# Fitting a helical minibinder to a bacterial acyltransferase

The target was an acyltransferase from Gammaproteobacteria: MKKAMRYLISIVIFKVFGGVKNARYLGVTVGNVSRIYTRYFGSEPFLVEIGNNVTISSNVTFLTHDGSYSLVSEENRRYYKFGRITIGNNVFVGANSTILPGVTIGDNVVIGTCSVVTKSVPSNTVYAGNPARFIKSFDSFSDSVTSSSNRNSHRSRNESYKDWVLKQL

The starting design was a minibinder of 75 residues: MSDEERSEEFDRLASELKEAFRAFSENGGSPEDVKRIMEIVDQLAKLADYNEEAAEKLLKELTEQADALLAEDDQ

Modelled complex:
Amino acid sequence: MKKAMRYLISIVIFKVFGGVKNARYLGVTVGNVSRIYTRYFGSEPFLVEIGNNVTISSNVTFLTHDGSYSLVSEENRRYYKFGRITIGNNVFVGANSTILPGVTIGDNVVIGTCSVVTKSVPSNTVYAGNPARFIKSFDSFSDSVTSSSNRNSHRSRNESYKDWVLKQL
Amino acid sequence: MSDEERSEEFDRLASELKEAFRAFSENGGSPEDVKRIMEIVDQLAKLADYNEEAAEKLLKELTEQADALLAEDDQ
Repeated sequence: MKKAMRYLISIVIFKVFGGVKNARYLGVTVGNVSRIYTRYFGSEPFLVEIGNNVTISSNVTFLTHDGSYSLVSEENRRYYKFGRITIGNNVFVGANSTILPGVTIGDNVVIGTCSVVTKSVPSNTVYAGNPARFIKSFDSFSDSVTSSSNRNSHRSRNESYKDWVLKQL
Repeated sequence: MSDEERSEEFDRLASELKEAFRAFSENGGSPEDVKRIMEIVDQLAKLADYNEEAAEKLLKELTEQADALLAEDDQ
């Protein structure tokens, strides 16, 4: 009942106050100008640290322990291998990705959608896949984006989100 | 709806939400109490602008409610 109460309050915070306030309520360290669209920070959210200007997309799952080690425990006991997850600055984590315990994601990183990040990701890279692997440098990604002259227009207060979006196509 | 009307509706829904959480705790977490809580939350989420002071007050009150329940379990 008490775990159910805390979980329900977390959903409320997420829906009413947004993902960053919910993550901090759960015990996640979150830096400035970050956007959090997931609720799934694992059983030990205090093991997760997220830097500045980080986007964590929908349904990203943080795994903070691995219980499979119980299968090989010599003490015939449950054994959980805990691991911190640290994400640096200027990072985008694509929707539906999973980050395993002990992973460090550096600065200026893009993780593609539906990725399983099993090992630490160096700064200035784009990773994707299951298991996630190097796709290209962040500089190469940045060059392809900045060679485009397109930028989104400013959305006016009287403009519906739908109308604004349609103008960007 | 005016900004003032939205703020007043937020305050009313916030009060109802606190009462619904109290009922949830007293009734042992019934499905009916969960349904009512989620209906109130859906209404709160639809408000375009929140009174920032009222929103922070609600957040503080909800977290205090949760902390009190966790402290009882540690007994």

Let's begin with the site, a mostly helical stretch at the start of the target sequence. It offered hydrophobic side chains, including M5, L8, I9, V12, I13, V16 and F17, interspersed with the positively charged K2, R6, K15 and K21. The binder met it with three helices.

All structures and binding effects here were predicted by computation, and none was measured. Each variant carried several changes, so their individual roles can only be inferred.

## 1. D42R and L44F

Compared with the starting design, D42R with L44F was expected to hurt binding. On the binder's second helix, D42 had formed a salt bridge with target K15, while L44 lay against target V16. The variant could not be placed reliably, but arginine beside lysine suggested charge repulsion. The start remained the running best.

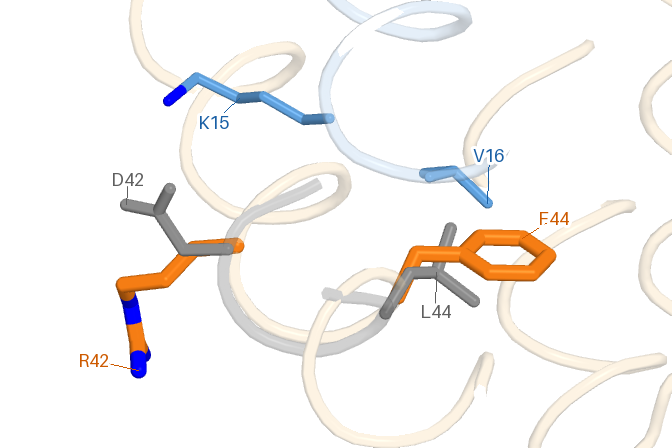
D42R and L44F near target K15 and V16, with old side chains gray, new ones orange and target residues blue. Each close-up shows one of several predicted models, with close polar atoms joined by dashes; the discussion ignores those that don't recur across predictions.

## 2. F21W and A45Y

Next came F21W and A45Y, also expected to hurt. Binder F21, on the first helix, had nestled among target M5, L8, I9 and V12, while binder A45 grazed target K15. Larger rings may have crowded the interface, though no dependable arrangement emerged to show it. Neither change was kept.

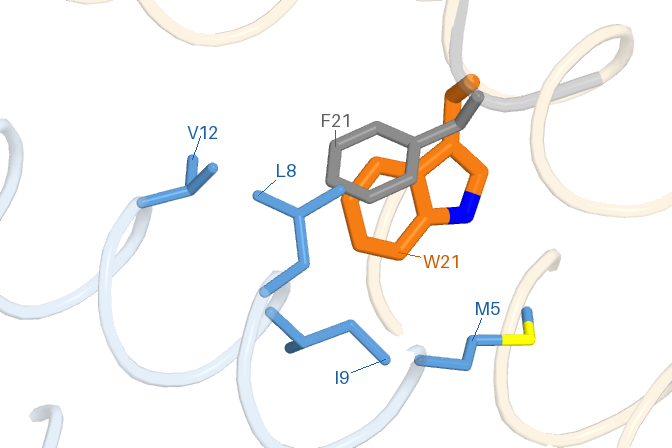
F21W beside target M5, L8, I9 and V12.

## 3. L59F and T63V

On the third helix, L59F and T63V were expected to help greatly. Binder F59 touched target I13, F17 and K21, just as leucine had, and binder V63 stayed against target Y25. Elsewhere, binder E56 gained a salt bridge to target K21, and binder L70 reached target M5.

Why such a gain with the same partners? Perhaps phenylalanine filled the space better, while valine put a methyl where a polar hydroxyl had been. This became the running best.

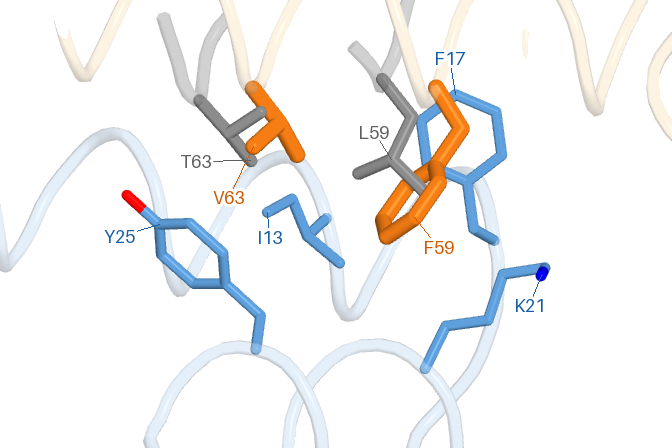
L59F and T63V with target I13, F17, K21 and Y25.

## 4. L58R and D67S

Pairing L58R with D67S was expected to hurt badly. Binder L58 had rested on target F17, whereas binder D67 only brushed target Y25. No convincing complex emerged. Putting a charge into a hydrophobic contact seemed the likelier problem, and both changes were dropped.

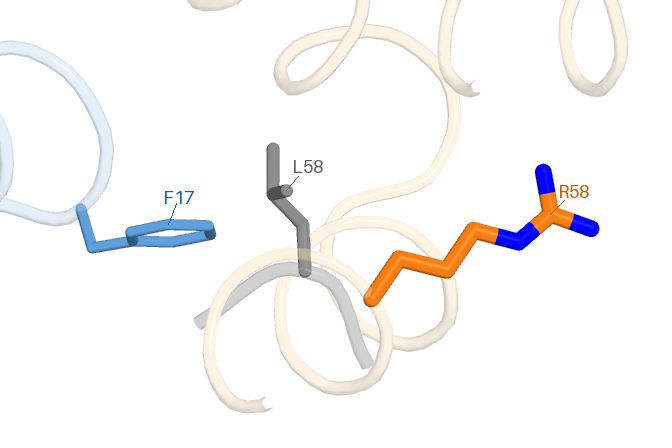
L58R beside target F17.

## 5. F24Y and D73L

Together, F24Y and D73L were expected to help. On the first helix, binder Y24 retained target M5 and L8 and added M1. Near the binder's end, aspartate had skimmed target M1 and K2; leucine settled against both, and against M5. Better coverage of the target's first residues plausibly explained the gain. Both changes joined L59F and T63V in the running best.

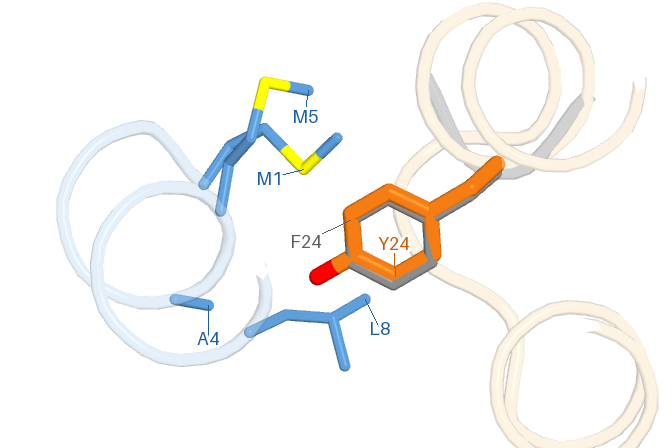
F24Y with target M1, A4, M5 and L8.

## 6. F59D and A66F

The variant carrying F59D and A66F was expected to hurt severely, and its position on the target was uncertain. Aspartate replaced the ring lying against target I13, F17 and K21 with a small charged group. Phenylalanine may have been too bulky where binder A66 had met target I9. The running best stood.

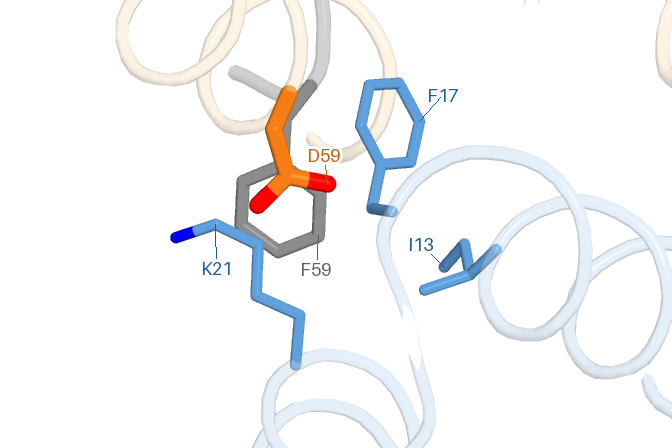
F59D, laid onto the earlier design's pose, with target I13, F17 and K21.

## 7. M38E, F59L and L70E

Combining M38E, F59L and L70E was expected to hurt greatly. Binder residue 38 lost target I11 and K15, and residue 59 lost target K21. Binder E70 touched target K2 and formed a salt bridge with R6, but gave up leucine's contacts with M5 and I9. Charge pairing apparently could not repay the lost packing, and the variant was discarded.

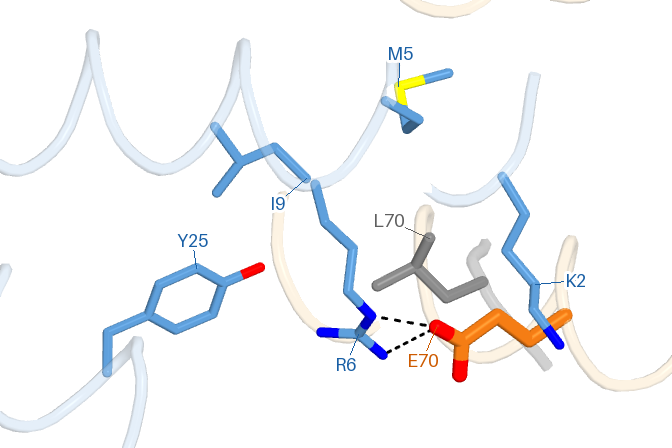
L70E among target K2, M5, R6, I9 and Y25.

## 8. L58A and D74L

With L58A and D74L, the changes were expected to hurt badly. Alanine shortened the binder side chain that had reached target F17, and leucine removed the charge that had paired with target K2. Either loss could have mattered, but there was no trustworthy complex to inspect. Neither change stayed.

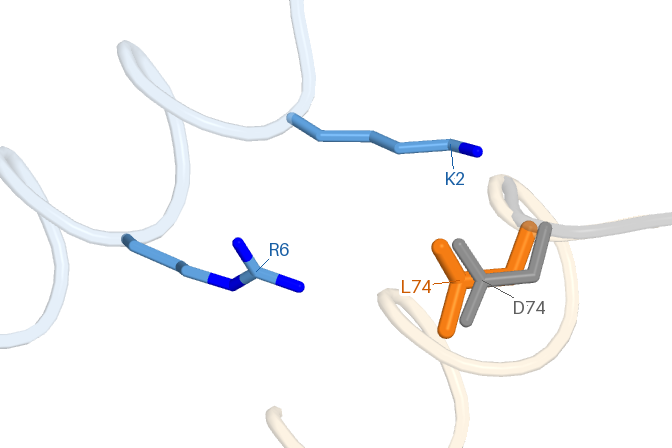
D74L near target K2 and R6.

## 9. Y24F, L62V and L70D

Now consider Y24F, L62V and L70D, which were expected to hurt severely. Binder residue 24 lost target M1, while residue 62 remained marginal to the interface. Binder D70 formed a salt bridge with target R6 but let go of M5 and I9. As with glutamate, an acid here seemed a poor trade for leucine. The running best held.

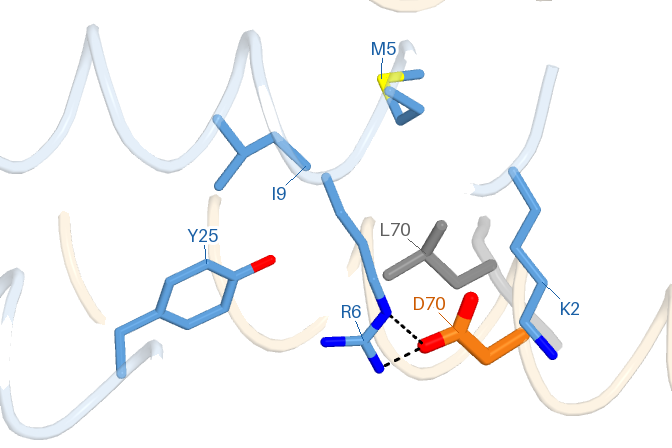
L70D with target K2, M5, R6, I9 and Y25.

## 10. V34I and E56K

V34I plus E56K was expected to hurt greatly. Binder residue 34 touched target L8 both before and after. Reversing the charge at binder position 56, however, erased the salt bridge to target K21, making it the likelier cause. Both were set aside.

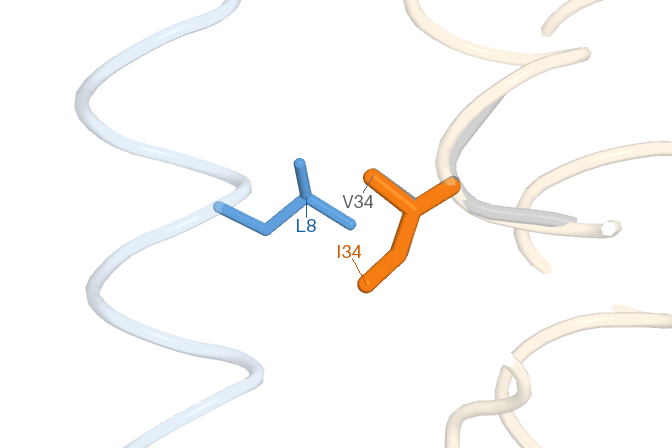
V34I beside target L8.

## 11. A45I, L70N and D74E

A45I, L70N and D74E together were expected to hurt badly, and were not kept. With no reliable placement, the cause stayed unclear. Polar asparagine may have suited target M5 and I9 poorly. Isoleucine also added bulk near target K15 and V16, and glutamate lengthened the acid that had paired with target K2.

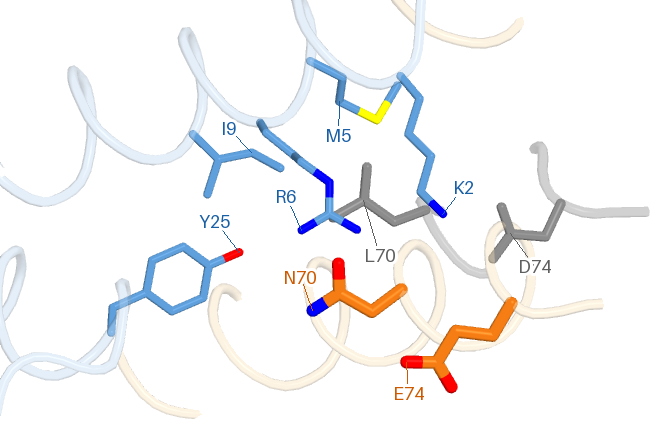
L70N and D74E, laid onto the earlier design's pose, with target K2, M5, R6, I9 and Y25.

## 12. S2N, F59H and A66G

Then came S2N, F59H and A66G, expected to hurt severely. Binder position 2, in a loop, made no lasting contact either way. Histidine kept phenylalanine's partners but was more polar. Binder G66 scarcely reached target I9, which binder L70 also lost, and glycine may have loosened the helix. The running best was unchanged.

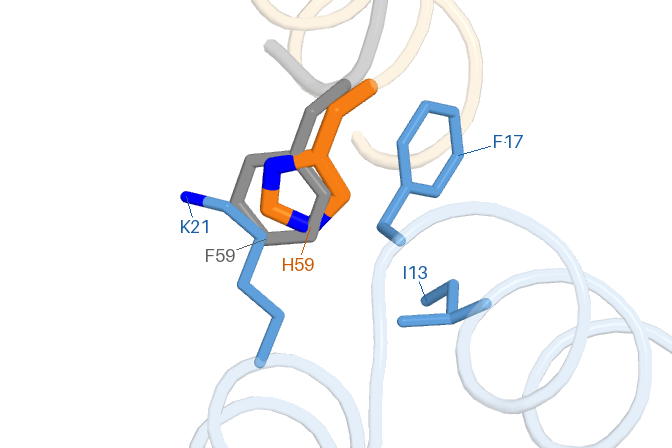
F59H with target I13, F17 and K21.

## 13. L58P and L73F

Introducing L58P and L73F was expected to hurt greatly. Yet binder P58 still met target F17, and binder F73 still met target M1, K2 and M5. Proline may have distorted the third helix, which would fit the shifts elsewhere: binder V34 lost target L8, for example, and binder Y50 gained target F17. The pair was dropped.

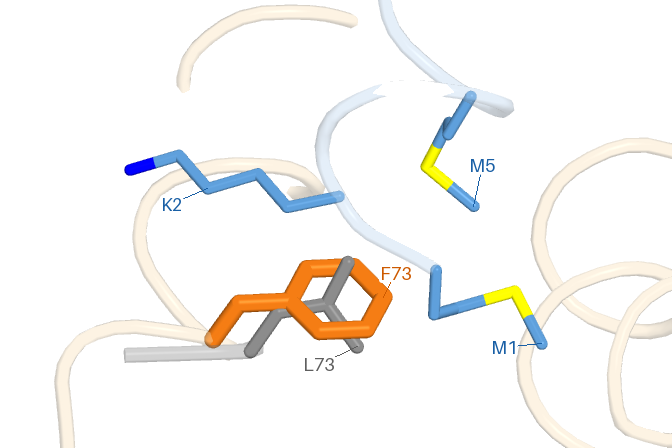
L73F beside target M1, K2 and M5.

## 14. Y24F and S25Y

On the first helix, Y24F with S25Y was expected to hurt. Binder F24 kept target M1, M5 and L8, and the new tyrosine leaned on target M1. Meanwhile, binder V34 and M38 lost target L8 and I11, respectively, so the cost may have fallen on the second helix. Neither change carried forward.

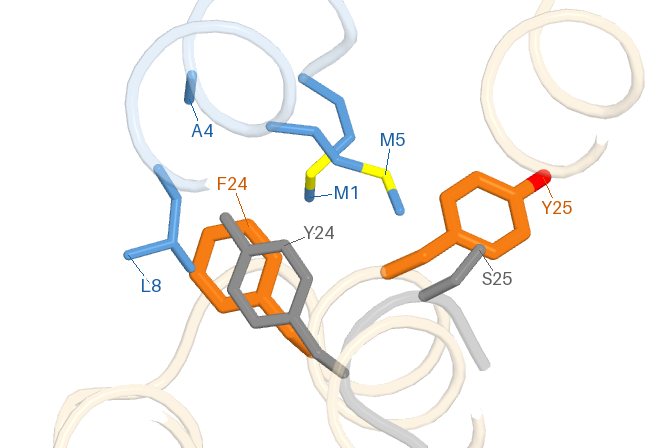
Y24F and S25Y with target M1, A4, M5 and L8.

## 15. F21W, E56S and D74E

The combination of F21W, E56S and D74E was expected to hurt badly. Binder W21 retained target L8, I9 and V12, and binder E74 still paired with target K2. But serine gave up the salt bridge to target K21, and binder Y24 lost target M1. This again hinted that the bridge mattered. The running best stayed.

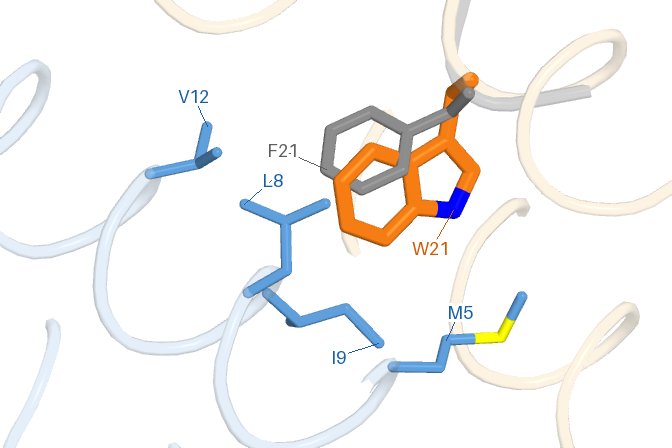
F21W among target M5, L8, I9 and V12.

## 16. S25F, I40L and V41A

Taken together, S25F, I40L and V41A were expected to help. Binder F25 covered target M1 and M5, which serine had only brushed, while binder residue 40 stayed off the interface. Binder A41 kept target V12 but lost K15 and V16.

Elsewhere, binder D42 regained its salt bridge to target K15, binder A55 met target F17, and binder L73 lost target M5. The new ring and a resettled second helix may have outweighed the losses. This became the running best.

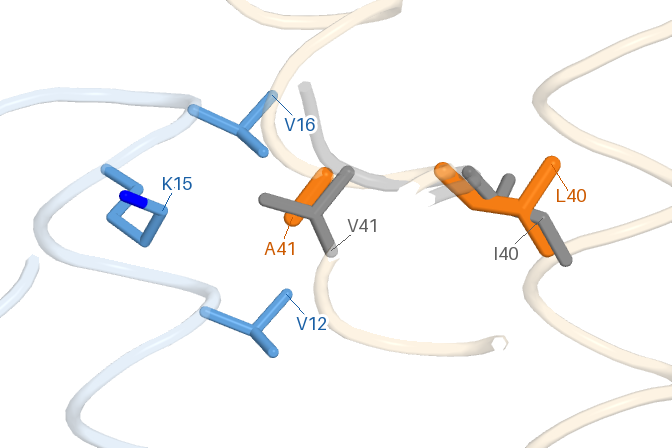
V41A and I40L with target V12, K15 and V16.

## What this target wants

The best design overall carried F24Y, S25F, I40L, V41A, L59F, T63V and D73L, and was predicted to bind far better than the start: MSDEERSEEFDRLASELKEAFRAYFENGGSPEDVKRIMELADQLAKLADYNEEAAEKLFKELVEQADALLAELDQ

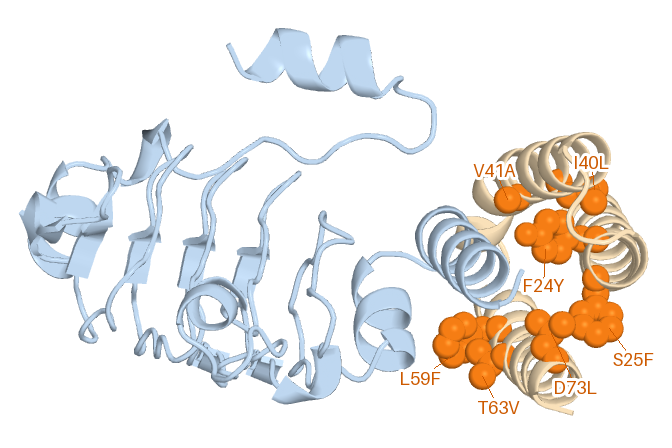
The final complex, with the target pale blue, the binder pale orange and side chains that differ from the start as orange spheres.

So what should we take away? The predictions favored broad hydrophobic coverage. On the binder's first helix, that meant aromatic F21, Y24 and F25 over the target's surface from M1 to V12. On the second, nonpolar V34, I37, M38, A41 and L44 followed the target from L8 to V16.

On the third helix, they favored binder L58 and F59 around target F17, V63 against target Y25, and a small A66 against target I9. Leucines at binder positions 69, 70 and 73 covered the target's first residues. Acids suited binder positions 42, 56 and 74, paired with target K15, K21 and K2, respectively.

Bearing in mind that no change was tested alone, the predictions argued against polar residues at binder positions 59 and 70, even when a salt bridge resulted. They also disfavored replacing binder L58 or A66, enlarging F21 to tryptophan, and removing those acids. Charge pairs were favored where they added to the hydrophobic packing and left it intact.